# Side-chain replacements in a nanobody against a Clostridiales catalase

The nanobody covered a mostly helical surface of a catalase from a Clostridiales bacterium. On this surface, nonpolar proline, methionine and phenylalanine side chains lay among glutamates and polar amides. All structures and binding effects here came from computation, and experiments might show otherwise.

Target sequence: MNILKKIAKHTMLVTEHRWYVFKLSIKAGIPFRGLIHDLSKFSPIEFVESVKYYNGKRSPINVCIEEKGYSLAWLHHKGINKHHLEYWENCANGTREGAFLPYKYMVEMICDKIAAGMAYNKNSWTTSQPLDYWLNIEKIKPTVVHPAANMYIETVFQNLAEHGIKATINPKYLKQTYNNIAKEFNLTK

Starting nanobody: QVQLVESGGGLVQAGGSLRLSCAASGSTSDIRYMGWYRQAPGKQRDFLAVIHIGGNAYYADSVKGRFTISRDNAKNTAYLQMNSLKVEDTAVYYCAAYDLASPMERYWGQGTQVTVSS

This is the structural model for those sequences.
Amino acid sequence: MNILKKIAKHTMLVTEHRWYVFKLSIKAGIPFRGLIHDLSKFSPIEFVESVKYYNGKRSPINVCIEEKGYSLAWLHHKGINKHHLEYWENCANGTREGAFLPYKYMVEMICDKIAAGMAYNKNSWTTSQPLDYWLNIEKIKPTVVHPAANMYIETVFQNLAEHGIKATINPKYLKQTYNNIAKEFNLTK
Amino acid sequence: QVQLVESGGGLVQAGGSLRLSCAASGSTSDIRYMGWYRQAPGKQRDFLAVIHIGGNAYYADSVKGRFTISRDNAKNTAYLQMNSLKVEDTAVYYCAAYDLASPMERYWGQGTQVTVSS
Repeated sequence: MNILKKIAKHTMLVTEHRWYVFKLSIKAGIPFRGLIHDLSKFSPIEFVESVKYYNGKRSPINVCIEEKGYSLAWLHHKGINKHHLEYWENCANGTREGAFLPYKYMVEMICDKIAAGMAYNKNSWTTSQPLDYWLNIEKIKPTVVHPAANMYIETVFQNLAEHGIKATINPKYLKQTYNNIAKEFNLTK
Repeated sequence: QVQLVESGGGLVQAGGSLRLSCAASGSTSDIRYMGWYRQAPGKQRDFLAVIHIGGNAYYADSVKGRFTISRDNAKNTAYLQMNSLKVEDTAVYYCAAYDLASPMERYWGQGTQVTVSS
């Protein structure tokens, strides 16, 4: 595949993902976060690497990590995008700990995970897919995550599985659930 | 339905240690979180610690470094190891559980008294 074709296909995939996130973000009441979601993927450090390692089958970041042991695109991406759990990873005190995300970045992350599942599964996607995927990846490759953030993810994805998008991806439910969990963990100031 | 039974409370001198246990029974297959709270006379119930089924724990600042939460998933039991106890740790200690089948509900134990004497 020539370089111009890789540029076009990678750009299409990023734009399609951002469109799914934007549609969900409108429903969730965070349209500005949705609008600017993943714009860093067009920065030179992220874009050039992702085109270089584009193969049409897997994430260019994962291909790069397998070949080089690291990805500059990933390091940049997680370092500036607050909707990623890895942004909130604290490595102080000799341990890796997750911090609790502010509301709008938590909800952007929820939309991002749903959108990724929709794009990957297409017509096979079900409202149970985000929960099933999250619990499965926990067993294989545990993410460093604050227990309150993990409780939010599991609670929201359980409600999505049982009650669907309208009952879950709306500002009232998302905010009430966030505030209730934050209060339980004494994270409200 | 899940039932929680705390044990291991009692009287201990300041500077001492105590280990609380919380055994869960009933429909326990989906208990994702177990936690410990306490309530001193005339005060609201305070969060102390919580542990996820995967082993990740979080502590309130007031007990971090002195208390350790753990769990044995095979026994559906959570533990709270309390070291360097102070008189202000005197309270009724409650176990709580959360599962995915009832994500907005919390199950509570009956409480166990911990008294720290000077």

Residues were numbered sequentially along each chain, without an antibody numbering scheme. Each round made one replacement in the working design, the best nanobody so far, and was judged against it.

## Round 1: A to S at position 101

The binder's A101, in CDR3, grazed target E162. With serine, the design was predicted to bind more tightly, and S101 was carried forward. It lightly touched target Q158 and E162. A small hydroxyl may suit this polar edge, though such faint contacts did not establish a cause.

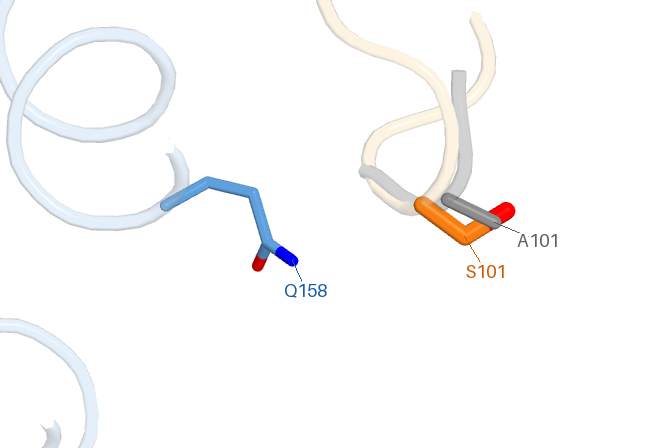
A to S at position 101 near target Q158, with the old side chain gray, the new one orange and target residues blue. These views use one predicted model apiece and draw its polar contacts as dashes; the text follows the consensus of the predictions, so the two can differ.

## Round 2: L to Y at position 100

In CDR3, L100 rested against target E154. Tyrosine was expected to reduce affinity sharply and was discarded. No reliable bound arrangement emerged; the rigid ring may have been too bulky here.

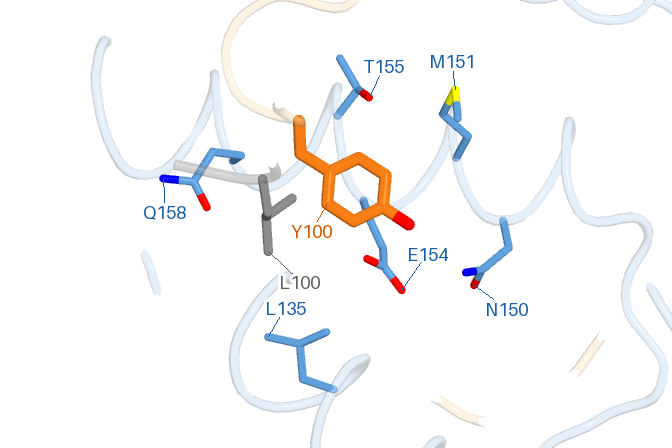
L to Y at position 100, with target M151, E154 and Q158.

## Round 3: H to N at position 52

H52, in CDR2, touched target E138 and hydrogen-bonded to N150 and E154. The asparagine variant was predicted to bind more weakly, so histidine stayed. N52 bonded only to E138, suggesting that an amide could not bridge the ring's partners.

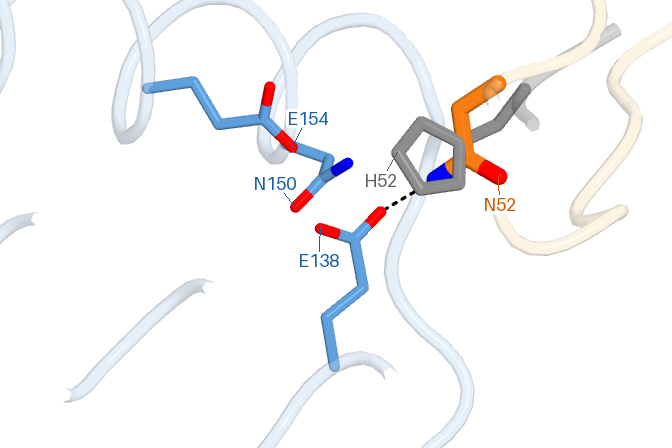
H to N at position 52, with target E138, N150 and E154.

## Round 4: R to L at position 32

CDR1's R32 formed salt bridges with target E138 and E154. A large loss of affinity was expected with leucine, and arginine remained. The complex could not be modelled with confidence, plausibly because a short, nonpolar side chain left those carboxylates without their positive partner.

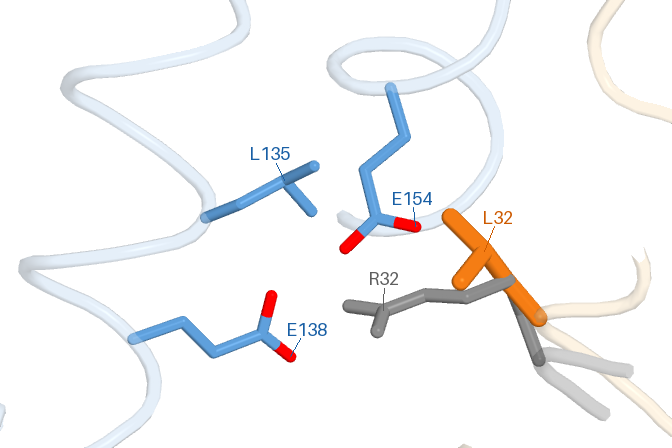
R to L at position 32, with target L135, E138 and E154.

## Round 5: S to D at position 101

The binder's S101 brushed target Q158 and E162. Aspartate was expected to reduce affinity and was dropped. It placed a negative charge near E162, making repulsion the likely cause.

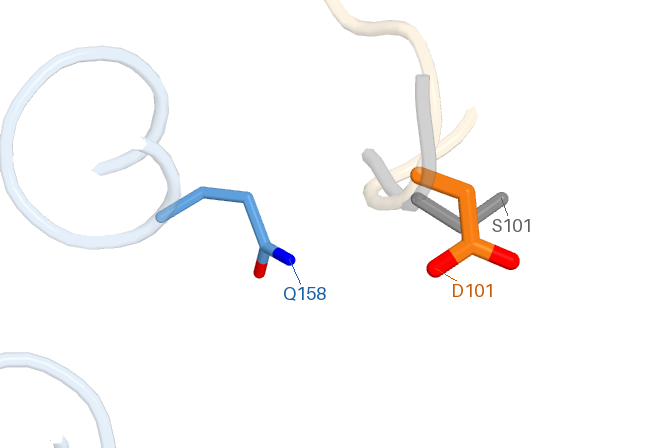
S to D at position 101, beside target Q158.

## Round 6: V to A at position 50

V50, in CDR2, leaned on target F185. With alanine, the nanobody was predicted to bind far more weakly, so valine was retained. Its placement became uncertain. Trimming the side chain probably left a gap against the phenylalanine ring.

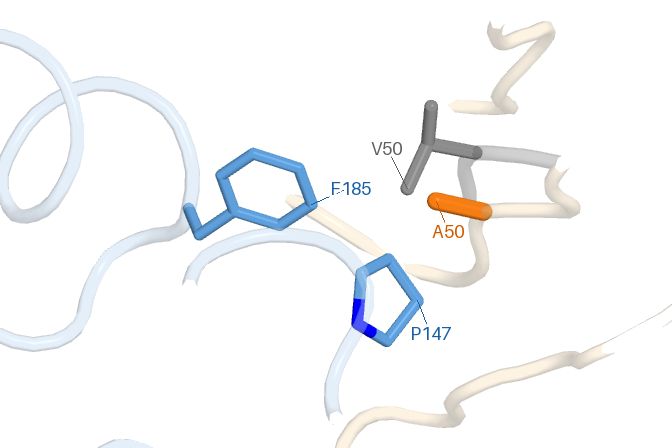
V to A at position 50, with target P147 and F185.

## Round 7: L to F at position 100

The binder's L100 lay against target E154. Phenylalanine was expected to reduce affinity, and leucine stayed. F100 touched both M151 and E154, so the contacts alone did not explain the loss. Together with tyrosine, it suggested that a flat ring fitted less well than a branched chain.

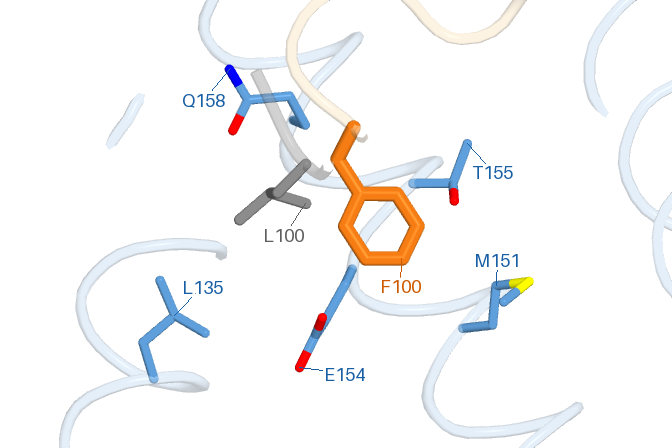
L to F at position 100, with target M151, E154 and Q158.

## Round 8: Y to K at position 33

In CDR1, Y33 hydrogen-bonded to target N150 and the backbone of M151, and also packed against M151. Lysine was predicted to bind much more weakly and was rejected. No dependable complex resulted. A flexible, charged chain probably could not replace a ring on this partly nonpolar patch.

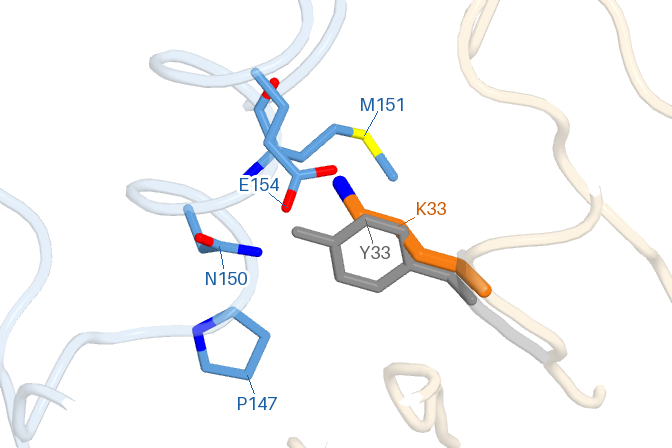
Y to K at position 33, with target P147, N150 and M151.

## Round 9: H to Q at position 52

The binder's H52 contacted target E138 and hydrogen-bonded to N150 and E154. The design was predicted to bind more weakly with glutamine, which was set aside. Q52 touched and bonded to N150, and binder F47 gained contact with target N186. Like asparagine, glutamine lost the bond to E154, a possible shared cause.

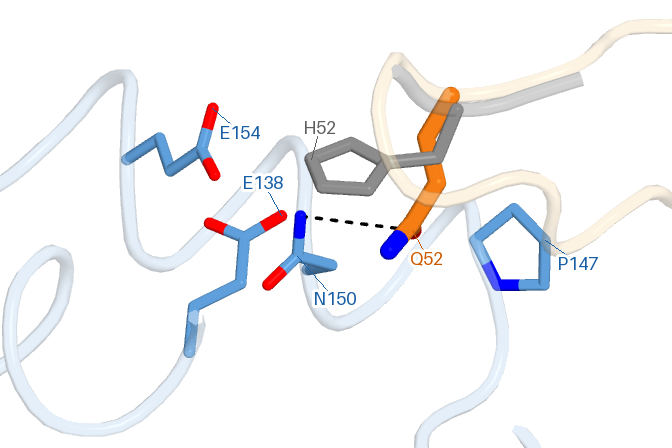
H to Q at position 52, with target E138, N150 and E154.

## Round 10: Y to P at position 98

Y98, in CDR3, packed against target M151 and E184 and hydrogen-bonded to the latter. Proline was expected to reduce affinity greatly, so tyrosine remained. No convincing binding geometry was found. Proline removed the aromatic surface and may also have distorted the base of the loop.

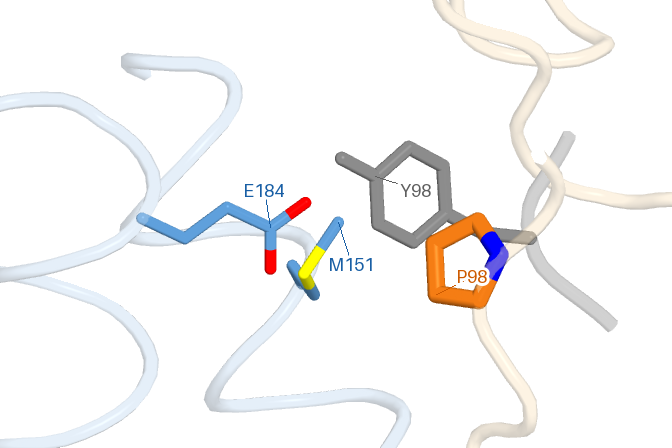
Y to P at position 98, with target M151 and E184.

## Round 11: N to S at position 56

CDR2's N56 made only glancing contact with target T143, V145 and P147. Serine was expected to enhance affinity and entered the working design. S56 merely brushed P147. A smaller residue may have fitted more easily beside the target's loop, but the contacts offered no clear explanation.

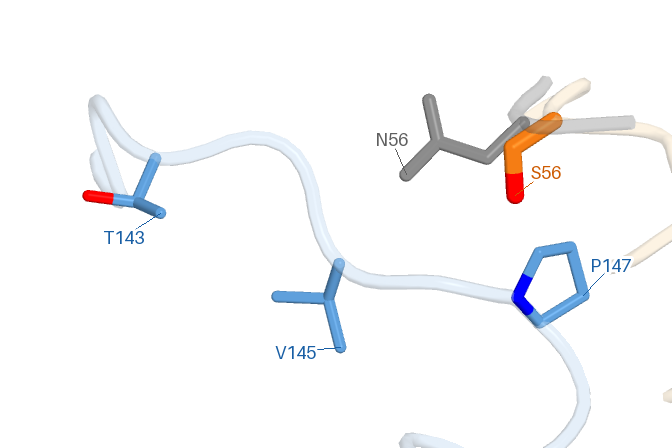
N to S at position 56, with target T143, V145 and P147.

## Round 12: M to L at position 104

M104, in CDR3, skimmed target M151 and T155. The leucine variant was predicted to bind more weakly and was not kept. L104 grazed target Y173 instead. Binder Y33, Y37 and V50 gained packing, but R32 and Y58 lost some, and Y98 lost its hydrogen bond to target E184. The branched side chain may have shifted the wider interface unfavorably.

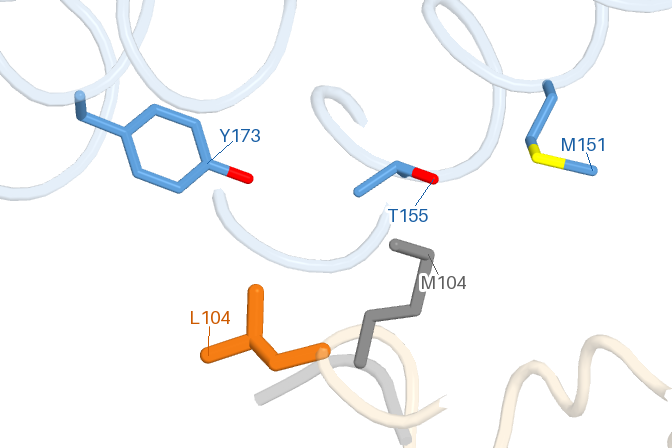
M to L at position 104, with target M151, T155 and Y173.

## Round 13: Y to H at position 33

The binder's Y33 bonded to target N150 and the M151 backbone while resting on M151. With histidine, the nanobody was predicted to bind far more tightly, and this became the working design.

H33 hydrogen-bonded to the backbone of target P147 and packed against P147, N150 and M151. Binder V50 and H52 also reached P147, and F47 reached N186, while Y37, L100 and S102 gave up contacts. The smaller ring probably let the binder settle closer around P147.

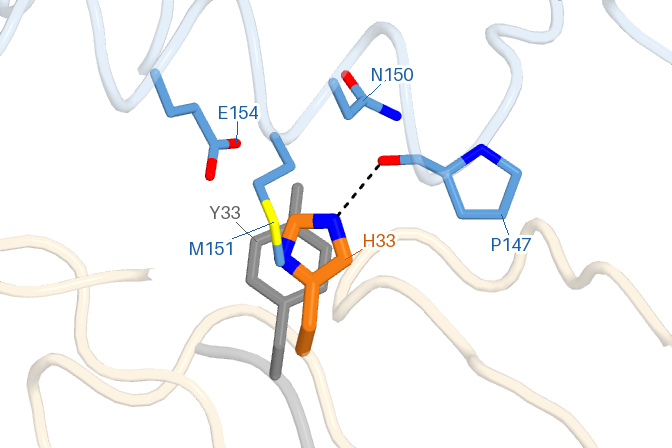
Y to H at position 33, with target P147, N150 and M151.

## Round 14: S to K at position 101

The binder's S101 now just brushed target Q158. Lysine left predicted affinity about unchanged, so serine stayed. K101 packed against Q158 but made no salt bridge with E162. Binder P103 gained contact with target M151 while M104 lost I181, changes that may have offset each other.

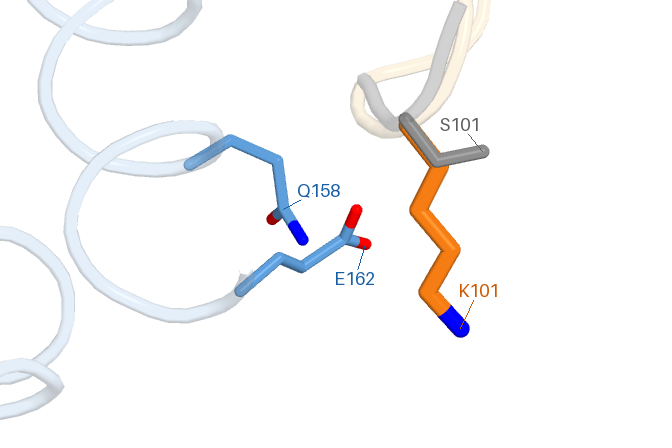
S to K at position 101, with target Q158 and E162.

## Round 15: Y to W at position 98

The binder's Y98 lay against target M151, E184 and F185, with a hydrogen bond to E184. Tryptophan was predicted to bind about as tightly and was not adopted. W98 kept the packing without the bond, while binder M104 gained target T155 and L100 lost E154. Aromatic coverage seemed to matter more than the hydroxyl.

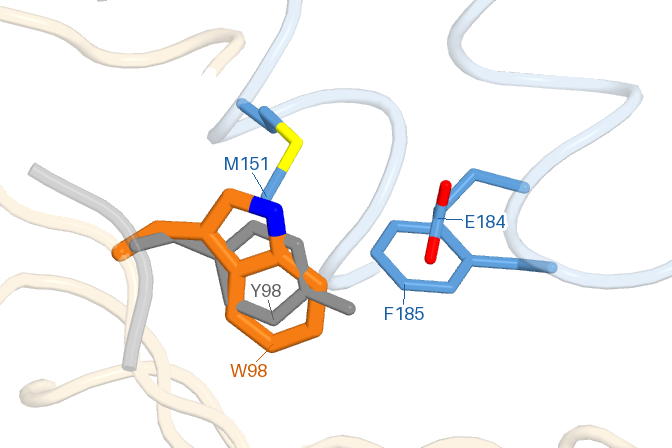
Y to W at position 98, with target M151, E184 and F185.

## Round 16: H to P at position 33

The binder's H33 packed against target P147, N150 and M151 and bonded to the P147 backbone. Proline was expected to reduce affinity steeply, so histidine was kept. P33 touched only M151, although binder Y37 regained a bond to the target's E184 backbone. Lacking a hydrogen-bond donor and an aromatic ring, proline probably could not engage this patch.

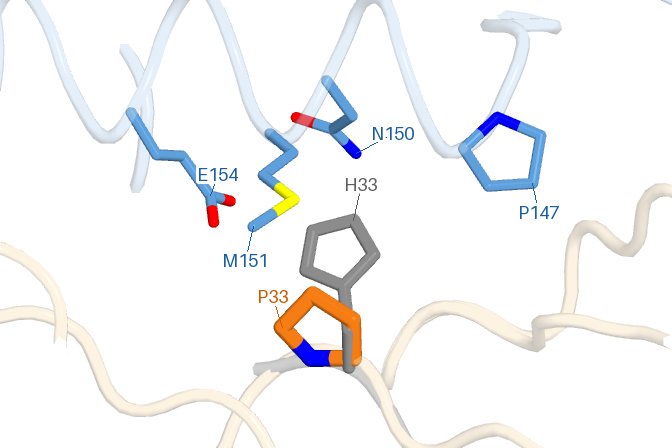
H to P at position 33, with target P147, N150 and M151.

## The final design

The best design combined A to S at position 101, N to S at position 56 and Y to H at position 33. It was predicted to bind far more tightly than the start, with a confidently modelled interface.

Final nanobody: QVQLVESGGGLVQAGGSLRLSCAASGSTSDIRHMGWYRQAPGKQRDFLAVIHIGGSAYYADSVKGRFTISRDNAKNTAYLQMNSLKVEDTAVYYCAAYDLSSPMERYWGQGTQVTVSS

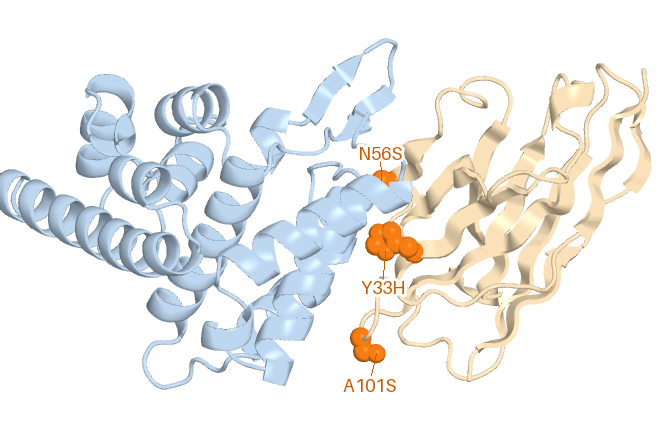
The final complex, with the target pale blue, the binder pale orange and side chains that differ from the start as orange spheres.

## What the predictions favored

The target's P147, N150 and M151 favored a compact, hydrogen-bonding ring at binder position 33, with histidine ahead of tyrosine. Target E138 and E154 favored positively charged R32, alongside H52 bridging N150 and E154. Around target F185, the predictions favored valine's nonpolar bulk at binder position 50 and an aromatic ring at 98. Binder F47 and Y58 also covered F185, and Y37 and R106 engaged E184, though none of these was varied.

Toward the edges, small polar serines suited binder positions 56 and 101, leucine suited 100, and flexible methionine suited 104. The predictions argued against negative charge near target E162 and, in the binder, against aromatics at 100, amides at 52, lysine at 33, proline at 33 or 98, and removing the charge at 32 or the bulk at 50.